User: A tryptophan sits on a helix amid the acidic and aromatic residues of this site on a Paenibacillus DUF7660 family protein. How does my antibody Fv meet the site?

Target: MGKPNDLIDHIKTKEDFIQFVSLLRDNLAHKPEEWENRALADYFDAIESWMQDMDGFYQNQNKETPADASWQLFASILMAAKYYE

Starting Fv: VH: EVQLVQSGGGLVQPGRSLRLSCTASGFTFSSYAMSWVRQAPGKGLEWVGFIQKKTKSYTTEYAASVKGRFTISRDDSKSIAYLQMNSLKTEDTAVYYCTRLTGEFAYWGQGTLVTVSS VL: DVVMTQSPLSLPVTPGEPASISCRSSQSYVSGDGQDRLDWYLQKPGQSPQLLIYLASNRLSGVPDRFSGSGSGTDFTLKISRVEAEDVGVYYCMQKQRGGILTFGPGTKVDIK

Predicted complex (target, then binder):
């Protein structure tokens, strides 16, 4: 996990999430050196690993793991999968 | 609860070999890289090497001081990481830690003393 | 190869007073989320190292508020606002390179004078 991205903190709607996904796609195209997980298989592996560890991530921020799915949670997972090893 | 329980170690003569084991529990072992770190008596921490997870083809890297003499391997079916130490030298005397330091979380084994002495 | 230094290497402190430890790396490594890949560990006498600060400034859950990390690029600082007796030990910075290679600083021994 990194520090919260300001963009993720503001995601509330489906439209916000769509915009986030577009920005993430553009980031991969223009700054691939920022991505630890560039192959699709590595990206899905990172999603799985992050979700297995996410309780610890929220605990380290003095927060509870979200009980329900949300657009913000989906965005957090996709961002973490960029770099989570 | 994540645990890394180490075994092996002991006193060996220079030039001999020794194998350390690290048994992992509390997480999906095959999904994480594993590292070895050592600490000579009264000295600082020194990275020894790592082995990547399955999806990154189990690649390895080693510190220059041990490259060619040490081999890191793993058995995902048993959740065990290994450090094979060949051609041991007196300067390899240290406490050896297995670690999972990938991502933002850190887990350390209890440490295993290896003494290389005549 | 990455070279890391720490200053000071020995830091005697009076209980209740602040302490500051500098760490410098010869190279910058930043994770994909923009955070510096620099961690701080404390090794208390007779114990395994324990993580205090990850990614330069994030305090691990359960670490007291008196510990804070700062810095970016190649220069980082760990501060203890009020040193307590339980803070005695050796503090290491550690940089994680891309691909998983780790480099530790030489350590700073914090002791009560």
């Amino acid at each position: 996990m990194g520090k919260p991205n300001d963009l993720i903190d503001h995601i509330k709607t489906k439209e916000d999430f769509i915009q986030f996904v577009s920005l993430l796609r553009d980031n991969l195209a223009h700054k691939p050196e920022e991505w630890e997980n560039r192959a699709l298989a590595d990206y899905f592996d990172a999603i799985e690993s992050w979700m297995q560890d996410m309780d610890g991530f929220y605990q380290n921020q003095n927060k509870e793991t979200p009980a329900d799915a949300s657009w913000q949670l989906f965005a957090s997972i996709l961002m973490a999968a960029k770099y989570y090893e | 609860e994540v645990q890394l329980v180490q075994s092996g170690g002991g006193l060996v003569q220079p030039g001999r070999s020794l194998r350390l084991s690290c048994t992992a529990s509390g997480f999906t072992f095959s999904s994480y890289a594993m590292s070895w770190v050592r600490q000579a008596p009264g000295k600082g921490l020194e990275w020894v090497g790592f082995i990547q997870k399955k999806t990154k083809s189990y690649t390895t890297e080693y510190a220059a001081s041990v490259k060619g003499r040490f081999t890191i391997s793993r058995d995902d079916s048993k959740s065990i990481a290994y450090l094979q130490m060949n051609s041991l030298k007196t300067e390899d005397t240290a406490v050896y830690y297995c670690t999972r330091l990938t991502g933002e979380f850190a887990y350390w084994g209890q440490g295993t003393l290896v003494t290389v002495s005549s | 190869d990455v070279v890391m230094t720490q200053s000071p290497l020995s830091l005697p402190v009076t209980p209740g007073e602040p302490a500051s430890i500098s760490c410098r790396s010869s190279q910058s490594y930043v994770s994909g989320d923009g955070q510096d890949r620099l961690d701080w560990y404390l090794q208390k006498p007779g114990q395994s190292p324990q993580l205090l600060i990850y990614l330069a400034s994030n305090r691990l859950s359960g670490v007291p508020d008196r510990f804070s990390g700062s810095g970016s690029g190649t220069d980082f600082t760990l501060k203890i606002s009020r040193v307590e007796a339980e803070d005695v030990g050796v503090y290491y910075c550690m940089q994680k390179q891309r691909g998983g290679i780790l480099t530790f600083g030489p350590g700073t021994k914090v002791d009560i004078k």

Reply: Heavy-chain K53 and R100 form salt bridges with target D45 and D53, as do light-chain R37 and R98 with target E85 and E36. All structures and effects here come from computation, not experiment. Numbering is sequential along each chain, and residues without a chain label are the target's. The parent is the best design so far.

User: True or false: with heavy-chain T28V and Y32D, the Fv binds less well than the parent.

Reply: True, predicted binding drops. The threonine and tyrosine hydrogen-bond to Q52 and D53. The variant has no reliable placement, but valine cannot keep the first bond, and aspartate may repel D53.

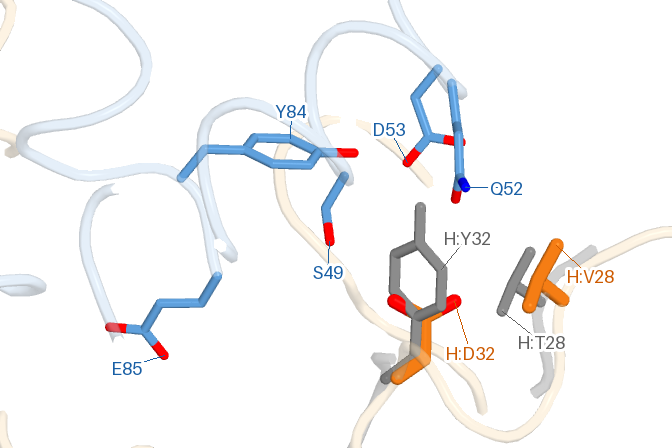
Heavy-chain T28V and Y32D near Q52 and D53, with old side chains gray, new ones orange and target residues blue. Each close-up shows one of several predicted models, with close polar atoms joined by dashes; the text goes by what most predictions agree on, which may be fewer bonds.

User: Is a variant with light-chain Y54Q and R98F a better or worse one to order?

Reply: Neither; it is predicted to bind about the same. Glutamine only grazes N60, where tyrosine packs. Phenylalanine still lies against E36 but loses arginine's salt bridge and its bond to the E33 backbone, perhaps offset by less repulsion from R38. The parent stays.

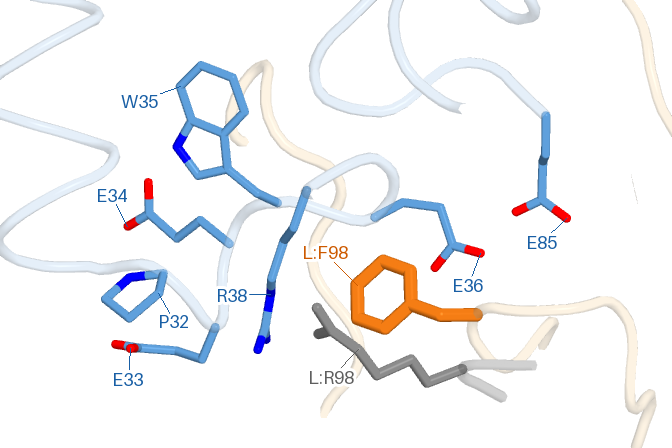
Light-chain R98F near E33, E36 and R38.

User: Give a verdict on heavy-chain Y32H with light-chain L60I: tighter, looser or the same?

Reply: The same, as modelled, so neither is kept. Histidine gives up tyrosine's S49 packing and D53 hydrogen bond, suggesting these are dispensable. Isoleucine, like leucine, hardly reaches N60.

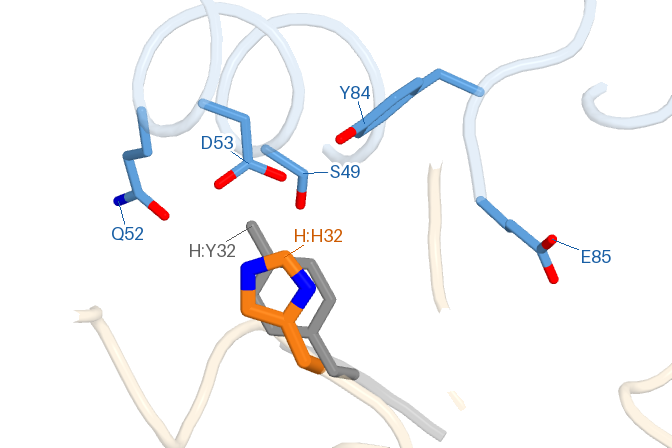
Heavy-chain Y32H near S49 and D53.

User: Is binding lost with heavy-chain R100L and light-chain N58D?

Reply: Yes, predicted binding declines, and no dependable pose emerges. Leucine cannot replace arginine's salt bridge to D53. The asparagine has no steady contact, but aspartate adds negative charge against an acidic target, so either mutation could contribute.

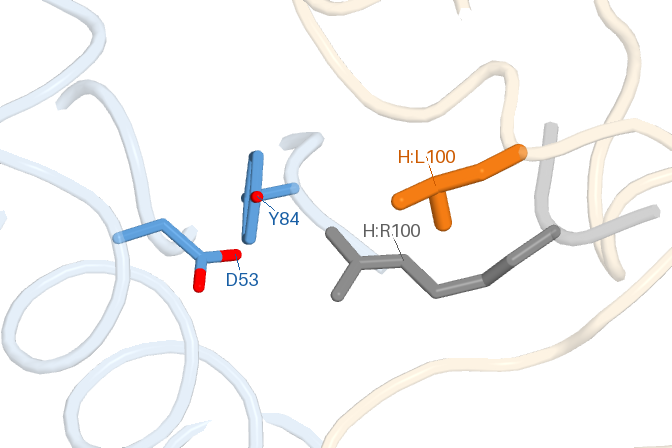
Heavy-chain R100L near D53 and Y84.

User: What would you expect from light-chain R37I and L60F?

Reply: Expect roughly unchanged binding. Isoleucine drops the E85 salt bridge, while the larger phenylalanine settles against N60, possibly compensating. The parent stands.

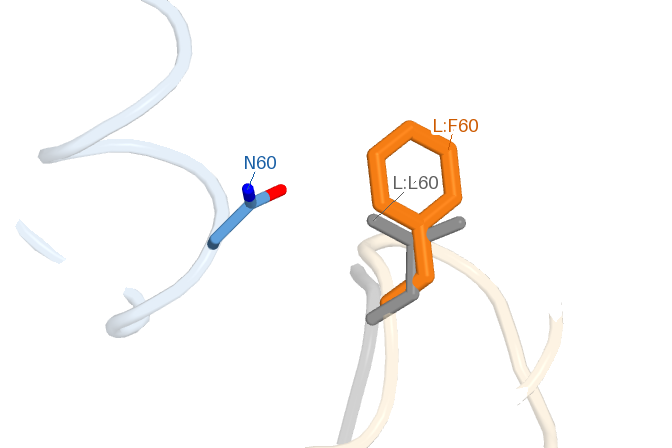
Light-chain L60F beside N60.

User: What does heavy-chain E104D do to binding?

Reply: Nothing notable is predicted, so it is not adopted. Both acids merely brush F57 from CDR-H3, and aspartate also skims N60.

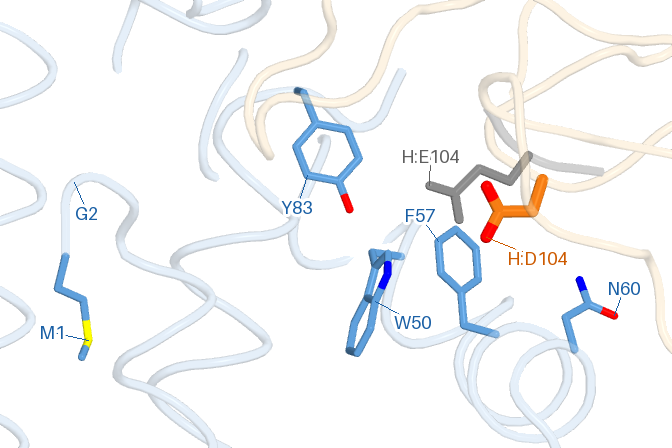
Heavy-chain E104D near W50, F57 and N60.

User: True or false: heavy-chain Y32R with G103L weakens binding.

Reply: False; predicted binding improves, and this becomes the parent. In CDR-H1, arginine replaces the hydrogen bond to D53 with a salt bridge and bonds to the S49 backbone. In CDR-H3, leucine rests on Y83, whereas glycine scarcely meets Y84. Both charge pairing and nonpolar packing may help.

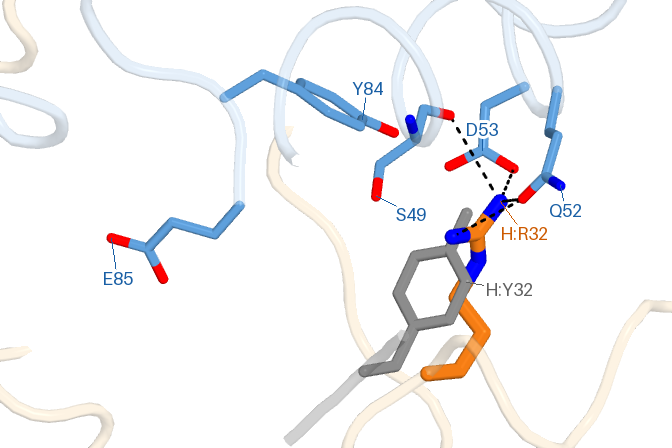
Heavy-chain Y32R near S49 and D53.

User: I might order heavy-chain E104P with light-chain G32S and Q35K. Does it bind better or worse?

Reply: Far worse, by prediction, with no convincing placement. In the parent, the glutamate lies against F57, and the glutamate and glycine backbones bond to N60 and K82 respectively; the glutamine only grazes K3. Proline or serine might distort those backbones, but no mutation is isolated.

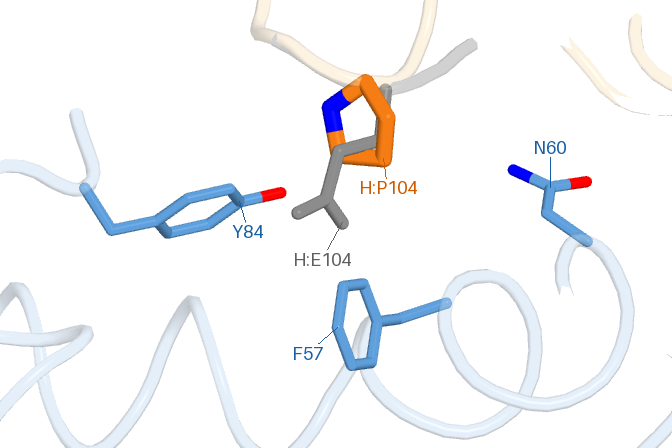
Heavy-chain E104P near F57 and N60.

User: Tighter, looser or the same with heavy-chain L103P and light-chain D33S?

Reply: Looser, as computed. Proline packs against Y84 instead of leucine's Y83, and serine keeps aspartate's Y83 contact but loses P4. Heavy-chain R32 also loses its S49 backbone bond. These losses may add up.

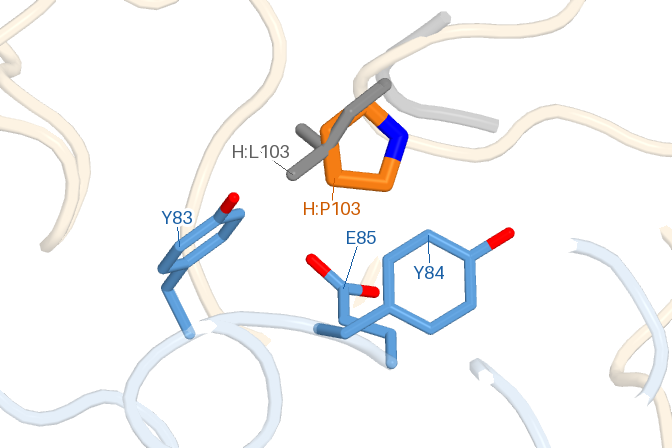
Heavy-chain L103P near Y83 and Y84.

User: Is binding lost with light-chain G32I?

Reply: Yes, modelled binding falls. Isoleucine gains packing against Y83, but glycine's backbone bond to K82 disappears, and light-chain D33 comes off Y83. The branched side chain probably disturbs how CDR-L1 sits.

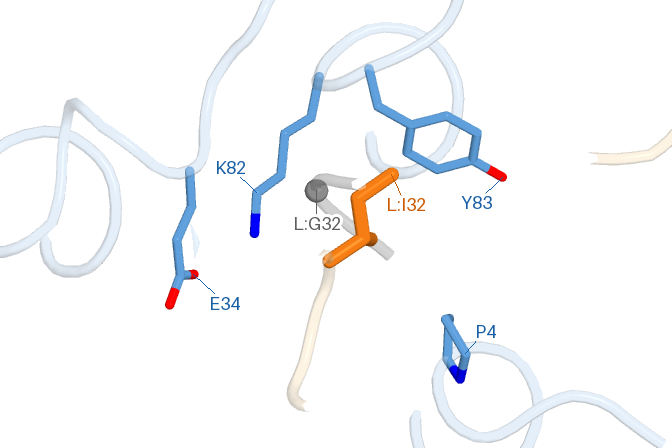
Light-chain G32I near K82 and Y83.

User: What should I expect from heavy-chain E104Y with light-chain S31T and G100L?

Reply: Expect stronger binding, probably; all three carry forward. Tyrosine retains the F57 contact and backbone bond to N60 while reaching W50 and Y84, an aromatic patch likely to suit a ring better than an acid. Threonine sits more fully on Y83 than serine does, and leucine just reaches E85.

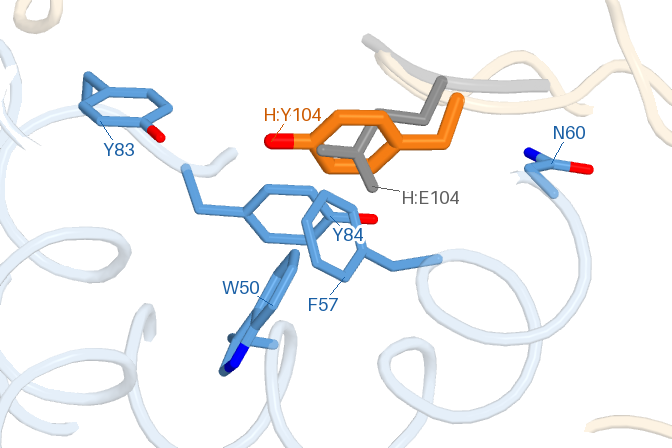
Heavy-chain E104Y near W50, F57 and Y84.

User: What do heavy-chain K53S and Y104E do to binding?

Reply: They are predicted to weaken it greatly. Serine loses lysine's D45 salt bridge and S49 hydrogen bond. Glutamate keeps F57 but lets go of W50, Y84 and N60. Lost charge pairing and lost aromatic packing plausibly both matter.

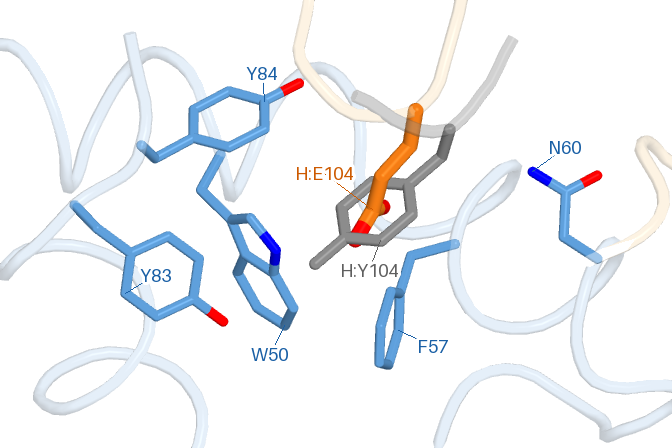
Heavy-chain Y104E near W50, F57 and Y84.

User: True or false: heavy-chain T28Y binds less well than the parent.

Reply: False; it is expected to bind about as well. Tyrosine leans on Q52, which threonine now hardly touches, but that apparently adds little. The parent is unchanged.

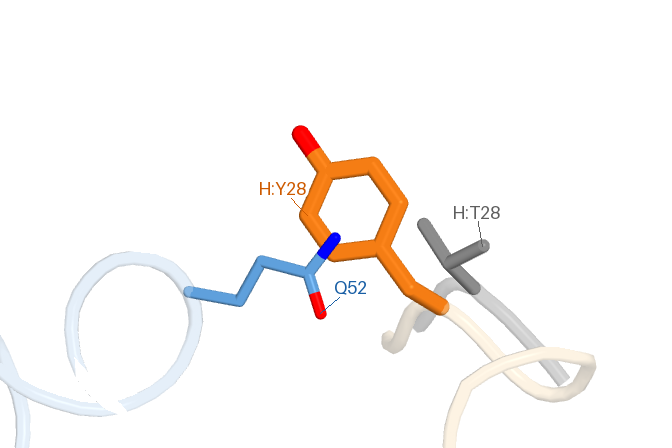
Heavy-chain T28Y beside Q52.

User: If I order heavy-chain F105R, do I get better or worse binding?

Reply: Better; predicted binding improves, making this the parent. Phenylalanine lies against D53 and G56, whereas arginine hydrogen-bonds to Q59 and N60, polar partners that seem to suit it. Nearby, heavy-chain T102 now packs against D53, and heavy-chain Y104 gains a W50 hydrogen bond and G56 contact, so some benefit may be indirect.

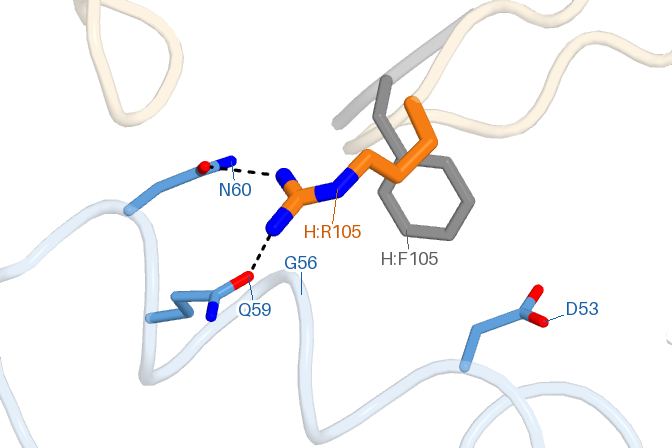
Heavy-chain F105R near D53, G56, Q59 and N60.

User: What is the verdict on heavy-chain Y104E and R105F with light-chain L100P?

Reply: Much looser, by prediction. Glutamate abandons W50, G56 and Y84. Phenylalanine touches N60 but cannot supply arginine's hydrogen bonds, and proline loses leucine's packing against E85. Undoing parts of two earlier gains likely explains the drop, though each mutation's share is unknown.

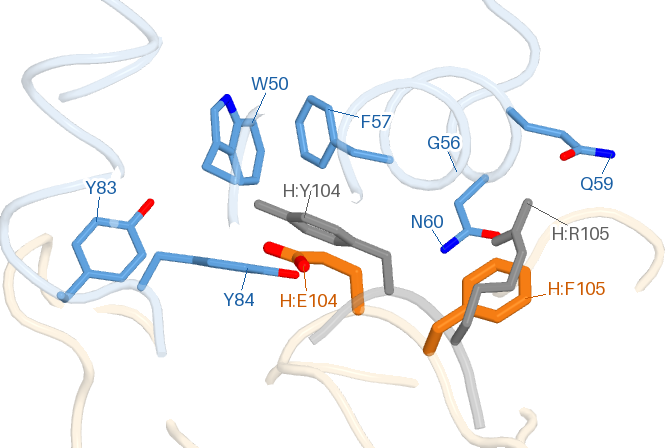
Heavy-chain Y104E and R105F near W50, Q59, N60 and Y84.

User: Which design comes out best overall?

Reply: The one carrying heavy-chain Y32R, G103L, E104Y and F105R with light-chain S31T and G100L. It is predicted to bind far better than the starting Fv, with moderate confidence in the modelled interface.

Its sequence: VH: EVQLVQSGGGLVQPGRSLRLSCTASGFTFSSRAMSWVRQAPGKGLEWVGFIQKKTKSYTTEYAASVKGRFTISRDDSKSIAYLQMNSLKTEDTAVYYCTRLTLYRAYWGQGTLVTVSS VL: DVVMTQSPLSLPVTPGEPASISCRSSQSYVTGDGQDRLDWYLQKPGQSPQLLIYLASNRLSGVPDRFSGSGSGTDFTLKISRVEAEDVGVYYCMQKQRGLILTFGPGTKVDIK

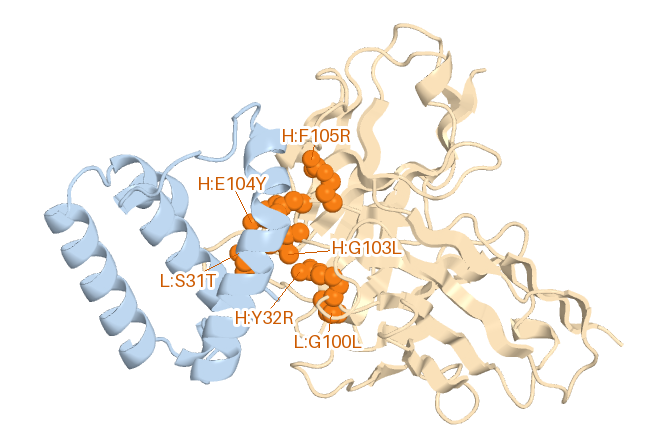
The whole final complex, with the target pale blue, the binder pale orange and side chains that differ from the start as orange spheres.

User: What does this target want from a binder?

Reply: The predictions favor positive side chains facing its acids: heavy-chain R32 and R100 at target D53, and heavy-chain K53 and K56 at target D45 and D42. In CDR-H3, they favor leucine at 103 against Y83 and Y84, tyrosine at 104 across W50, F57 and Y84, and arginine at 105 donating hydrogen bonds to Q59 and N60. Of the retained mutations, only heavy-chain F105R is tested alone.

They also favor keeping light-chain G32 for its backbone bond to K82, while light-chain 37, 54, 60 and 98 appear more tolerant. They disfavor bulk at that glycine and, judging from combined mutations, proline at heavy-chain 103 or 104, acids at heavy-chain 32 or 104, and removing the salt bridges to D45 and D53.